The target is dihydroneopterin triphosphate diphosphatase from Pseudomonadota.

Target sequence: MSGKKKIPISVLVVIHDVDKNILLLERSDKKGYWQSVTGSLDSYREPLFDAAKRELKEETGIDADRFELKDWNIARHFKIFRHWAHRYPEDVKFNREYFFSILIPKDLQIKLSPREHSSYCWLNSAEAIERCFSWTNKEAIRDLVKHSSSSK

Starting minibinder sequence: MTREELVKKYSYLKKALGMSDETMEELADFIRDEKPPMSHVEEVLDALYEVAEENVGPEELRRLMQ

Modelled complex:
């Protein structure tokens, strides 16, 4: 089986509790790199919402159907980090990332996939923004905080 | 449209994103096979167009579409 390259369309899911504490995961392939749940579409046929549910289950064991997974209908482009560029077709430099959030109780059992992530932690939003490595992840956490302060 | 016609129609994405022949055929089959409402096909094509434009720039993408 040939090595299939990633589709440059992905989802990012900000996992949070009622107090806007954020769950971050540490990548197994690069120590010290923390992130929200993220992943590319497995095929063009996979709807974005289904990809978000699949990635949540695969990376954290969270069954999104038990909670409210919210589609923000927002996309951003990020430049593919050099360390991971080999996973995409050679001419692809940017990935389009779609944003979601999910509210879970902080004490929910998290079951990591050790191939993908080695550890997890809950942080307040300011600390999570500092800790996560990608600018789109940081912006997503900022967006989450803004929405909560402007709504009833 | 046939697979072959779709591959030709969307060949600019293949070039802009460095798709393999297999990937391009997979995209063509996805477009061909989708039933109305076509919202997911439109969503994927919009996403690929946006990535392609970011990847090569608007002038080069326009050139490839000719």
């Amino acid at each position: 089986m040939s090595g299939k390259k990633k589709i440059p369309i992905s989802v990012l899911v900000v996992i949070h509790d009622v107090d806007k504490n954020i769950l971050l995961l540490e990548r197994s392939d690069k120590k010290g790199y923390w992130q929200s749940v993220t992943g590319s579409l497995d095929s063009y046929r996979e709807p974005l919402f289904d990809a978000a549910k699949r990635e949540l289950k695969e990376e954290t064991g969270i069954d999104a159907d038990r909670f409210e997974l919210k589609d923000w209908n927002i996309a951003r482009h990020f430049k593919i980090f050099r360390h991971w560029a080999h996973r995409y077709p050679e001419d692809v430099k940017f990935n389009r990332e779609y944003f979601f959030s999910i509210l879970i109780p902080k004490d929910l059992q998290i079951k990591l996939s050790p191939r993908e992530h080695s550890s997890y932690c809950w942080l307040n939003s300011a600390e999570a923004i500092e800790r996560c490595f990608s600018w789109t992840n940081k912006e997503a956490i900022r967006d989450l905080v803004k929405h909560s302060s402007s709504s009833k | 449209m046939t697979r072959e016609e779709l591959v030709k129609k969307y060949s600019y994405l293949k070039k802009a994103l460095g798709m393999s022949d297999e990937t391009m055929e997979e995209l063509a089959d996805f477009i061909r096979d989708e039933k109305p409402p076509m919202s997911h096909v439109e969503e994927v094509l919009d996403a690929l167009y946006e990535v392609a434009e970011e990847n090569v720039g608007p002038e080069e993408l326009r050139r490839l579409m000719q």

All structures and outcomes here come from a structural model, so they are plausible predictions that no measurement has confirmed.

What does the swap V51A do, given that Val51 in the binder's third helix rests against the target's Pro8 and Arg96? Predicted affinity decreases sharply, and the starting sequence remains the working design. The model can no longer place the binder reliably, which suggests that valine's two methyl groups fill space that alanine leaves empty.

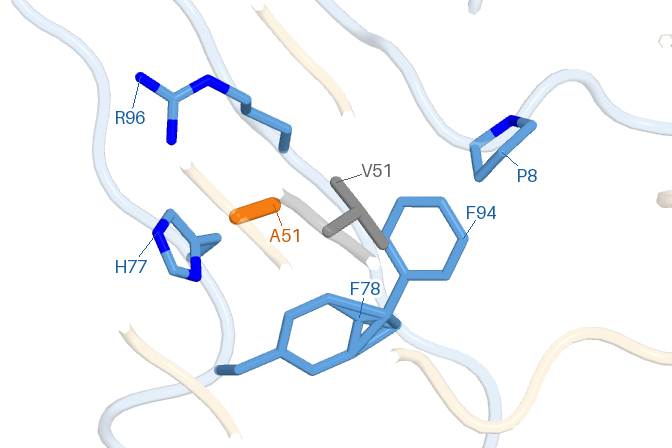
V51A near target Pro8 and Arg96, with the old side chain gray, the new one orange and target residues blue. Here and below, any dashes link polar atoms that lie close in one sampled model; the discussion ignores those that don't recur across predictions.

The binder's Glu43, in the same helix, lies against target Leu48. How does E43I fare? It scores far above the start and becomes the working design. Ile43 only grazes target Leu48 and Tyr98, so the gain may owe less to packing than to removing a charge from a largely nonpolar patch.

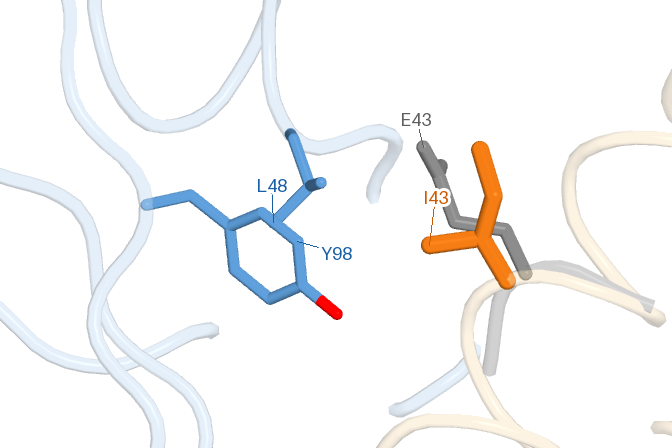
E43I beside target Leu48 and Tyr98.

What happens when A16L and N55H come together? Ala16, in the binder's first helix, brushes target Asp91, while Asn55 in the third hydrogen-bonds to the backbone of target Asp91, Lys93 and Phe94 and leans on Val92 and Lys93. The calculation strongly disfavors the pair, which is dropped. No dependable binding arrangement emerges. Histidine may be unable to reproduce the amide's hydrogen bonds, though either swap could be responsible.

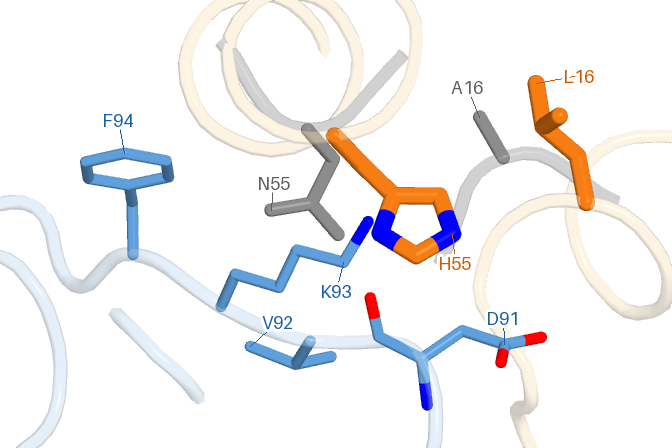
N55H and A16L overlaid on the earlier design's pose, with target Asp91, Val92, Lys93 and Phe94.

Binder Ile43 lightly touches target Leu48 and Tyr98, and binder Glu54 hydrogen-bonds to target His77 and contacts Phe94. What follows from I43F with E54M? This design is far superior by the score, and both swaps carry forward. Phe43 settles against Leu48 and Tyr98, and Met54 against His77 and Phe94. Meanwhile binder Thr23 loses its packing with target Tyr44, and binder His40 gives up a backbone hydrogen bond to target Glu46 and contact with Pro47. The new nonpolar packing probably outweighs these losses, but this comparison cannot divide the credit.

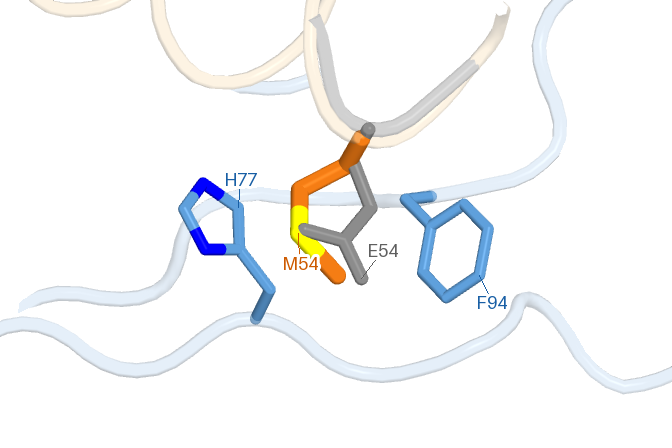
E54M beside target His77 and Phe94.

Midway along the binder's third helix, Ala47 sits against target Ile9. What is the effect of A47Y? The variant is expected to be a much weaker binder and is set aside. Its position on the target becomes uncertain, probably because a tyrosine ring cannot fit where the helix approaches so closely.

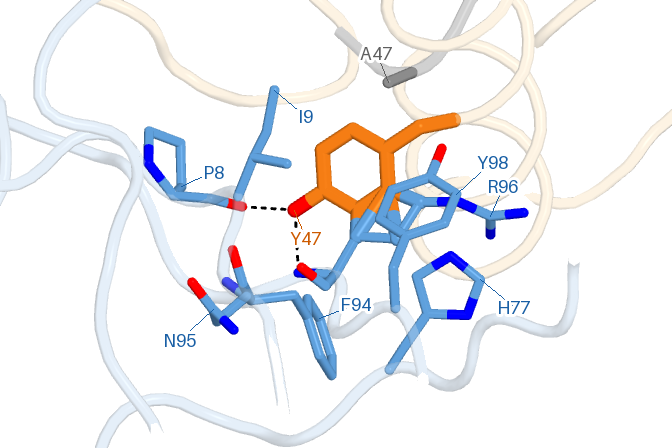
A47Y among target residues including Ile9, Arg96 and Tyr98.

How does P36V compare, when Pro36 in a binder loop only just reaches target Arg45? Predicted affinity increases, making this the working design. Val36 makes fuller contact with Arg45, although binder Leu17 no longer rests on target Val92. The branched side chain plausibly suits the hydrocarbon stretch of the arginine.

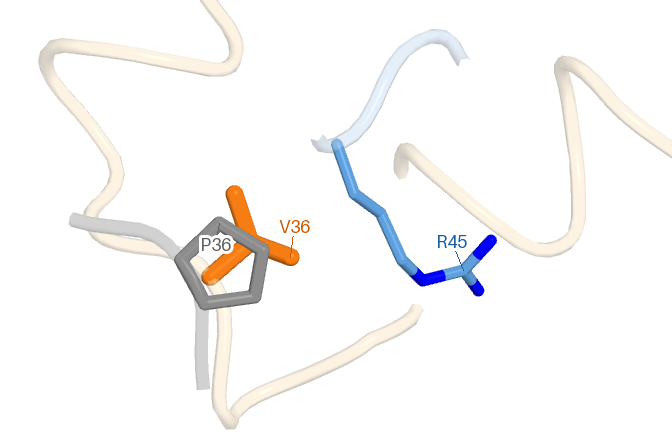
P36V beside target Arg45.

Ala28, in the binder's second helix, has no lasting contact with the target. What does A28V change? The score is about level, so the working design stands. Val28 likewise finds no steady partner, which may explain the result. Binder Leu48 picks up contact with target Tyr44, without evident benefit.

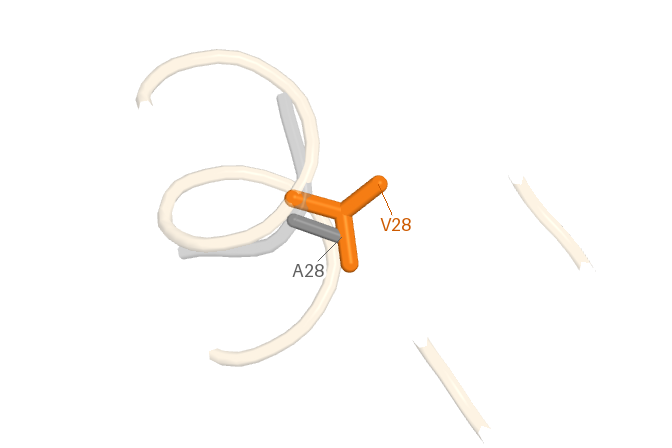
A28V, with no target residue near enough to draw.

What comes of A47H, which replaces the binder methyl group lying against target Ile9? It scores far below the working design, and alanine stays. His47 hydrogen-bonds to target Arg96 and Tyr98 and presses against both, in place of the Ile9 contact. Those bonds probably cannot repay the cost of crowding a polar ring into a tight space.

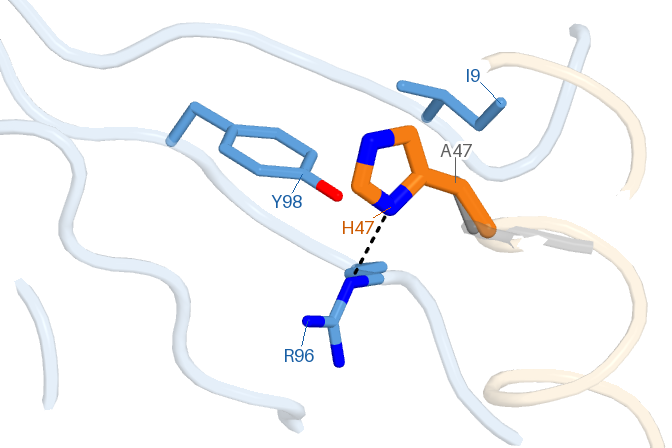
A47H with target Ile9, Arg96 and Tyr98.

Thr23 in the binder's second helix skims target Tyr44, and Met65 in the fourth has no regular target contact. Where do T23I and M65Q leave the design? Predicted affinity is essentially unchanged, and neither is kept. Ile23 meets target Lys5 and Pro89, binder Leu17 returns to target Val92, and Gln65 stays free of the target. The added contacts may be too peripheral to matter.

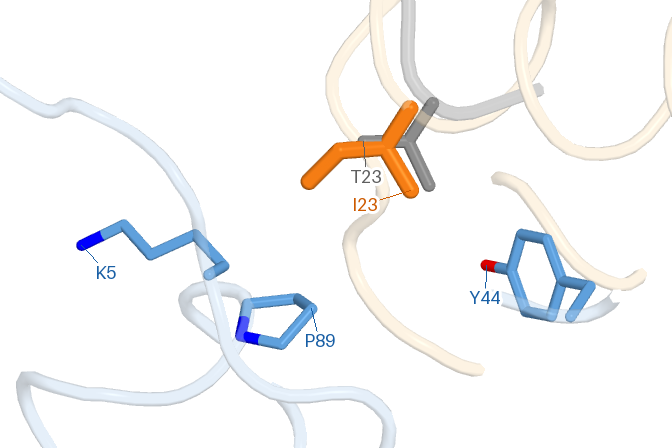
T23I with target Lys5, Tyr44 and Pro89.

Binder Val36 lies along target Arg45. What does V36D bring? The design is inferior by the score, so valine is retained. Yet Asp36 keeps the packing and adds a salt bridge to Arg45, while binder Leu17 and Asn55 gain contact with target Val92. These contacts do not explain the decline; perhaps stripping water from the carboxylate costs more than the ion pair returns.

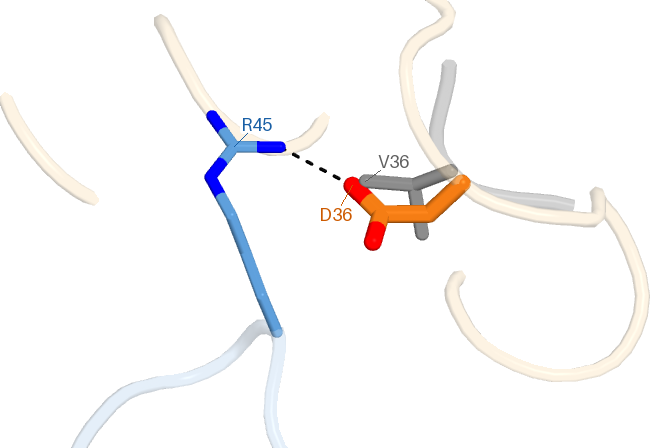
V36D beside target Arg45.

What is the result of E50A, at a binder position in the third helix where glutamate leans on target Arg96? The calculation has no real preference, and the working design keeps Glu50. Ala50 still touches Arg96, suggesting that the contact depends more on atoms near the backbone than on the charge.

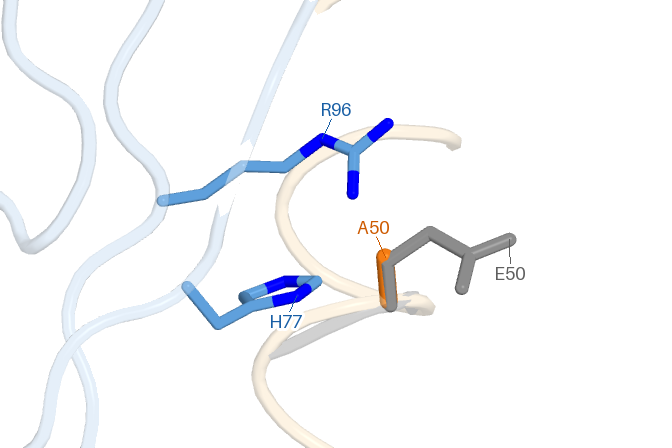
E50A with target His77 and Arg96.

Binder Met54 rests on target His77 and Phe94. How does M54N score? It comes out about even, and methionine remains. Asn54 touches both rings and adds a hydrogen bond to His77, so a polar interaction may compensate for the smaller nonpolar surface.

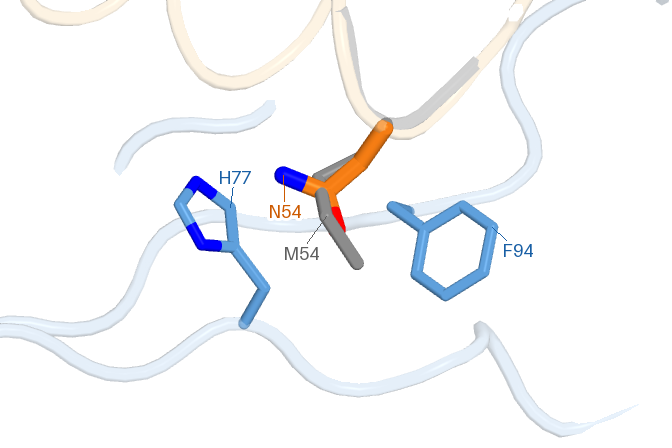
M54N beside target His77 and Phe94.

In the binder's second helix, Phe30 contacts target Tyr44 and Arg45. What happens with F30A? The design is expected to bind about as strongly, and the swap is not adopted. Ala30 still reaches both residues, and binder Leu48 gains contact with Tyr44. A small adjustment in packing may make up for the missing ring.

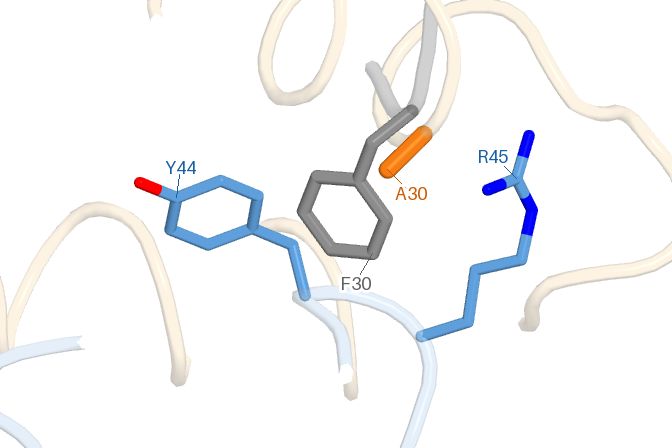
F30A beside target Tyr44 and Arg45.

What do E34P and E53L do together, when neither the binder's loop residue Glu34 nor its third-helix Glu53 consistently meets the target? Predicted affinity holds roughly steady, leaving the working design as it is. Binder Leu48 gains contact with target Tyr44, but both new side chains remain outside the interface, the likely reason for the tie.

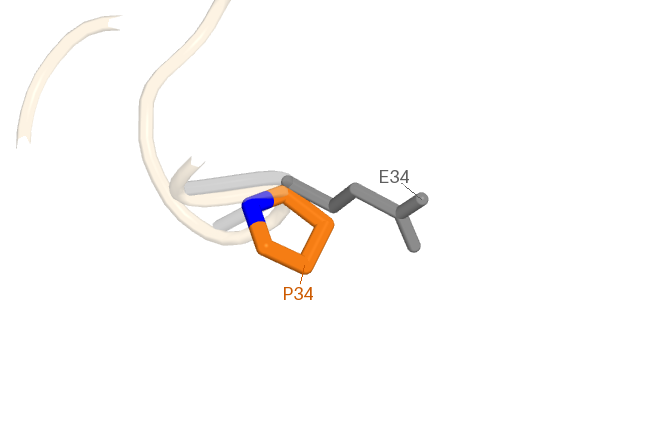
E34P, with no target residue within drawing range.

With binder Ala47 resting on target Ile9, how does the calculation treat A47F? The swap is heavily disfavored and is discarded. The model finds no convincing placement for the binder. Since a nonpolar ring shares the fate of tyrosine and histidine, size seems to be the common problem.

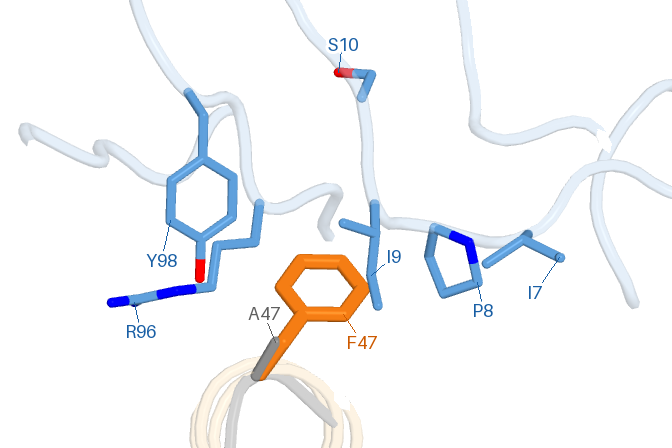
A47F overlaid on the earlier design's pose, near target Ile9, Arg96 and Tyr98.

What about E34P alone, replacing a binder loop glutamate that lacks a stable target partner? It scores about the same as the working design and is not carried forward. Binder Leu17 regains contact with target Val92, but Pro34 forms no lasting contact of its own. The loop apparently tolerates proline's rigidity without profiting from it.

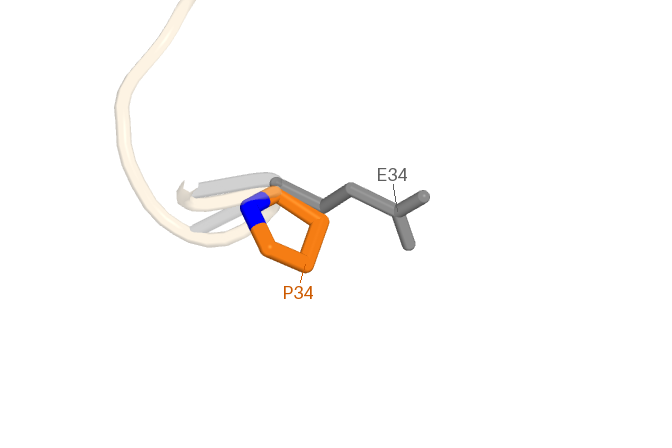
E34P in the binder, with no target residue close enough to show.

Binder Phe30 touches target Tyr44 and Arg45, and binder Ala47 touches target Ile9. How does F30M with A47D turn out? Predicted affinity decreases steeply, and both swaps are dropped. The model cannot settle on a bound arrangement. Asp47 is the likelier cause, since position 30 tolerates alanine while every other enlargement at 47 fares badly, but neither swap is tested alone.

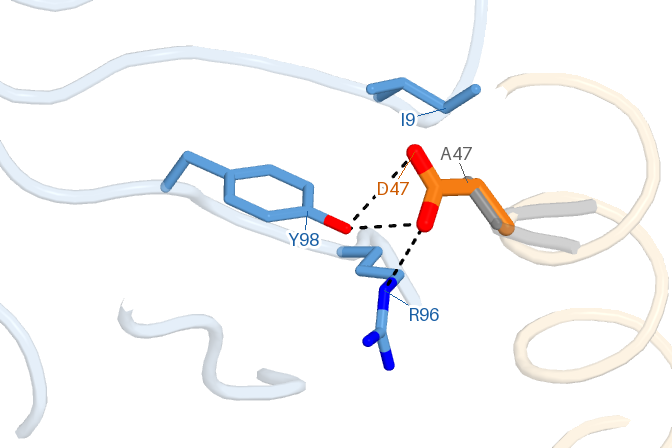
A47D with target Ile9, Arg96 and Tyr98.

The best design overall differs from the start by P36V, E43F and E54M. It scores far above the start, and its interface is modelled with confidence.

Final sequence: MTREELVKKYSYLKKALGMSDETMEELADFIRDEKVPMSHVEFVLDALYEVAEMNVGPEELRRLMQ

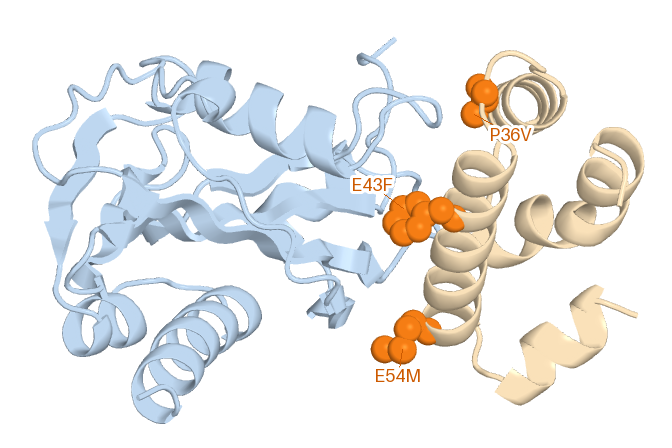
The whole final complex, with the target pale blue, the binder pale orange and side chains that differ from the start as orange spheres.

The predictions favor a binder whose third helix fits closely against the target. That means a nonpolar side chain at binder position 43 facing target Leu48 and Tyr98, a small alanine at 47 against target Ile9, and valine at 51 against target Pro8 and Arg96. Methionine or asparagine serves at 54, beside target His77 and Phe94. Binder Asn55 seems worth keeping for its hydrogen bonds to the target backbone, although it is only changed as part of a pair.

Around target Tyr44 and Arg45, the calculation prefers valine to proline or aspartate at binder position 36, and accepts phenylalanine or alanine at 30. The binder's Leu27, His40 and Val44 also contact this loop, and its Glu26 and Asp33 form salt bridges with target Lys4 and Arg45 respectively, though no swap tests these roles.

The predictions argue against enlarging binder position 47, shrinking 51, or placing an acid at 36 or 43. Swaps away from the interface make little difference, and an extra hydrogen bond or salt bridge does not by itself raise predicted affinity.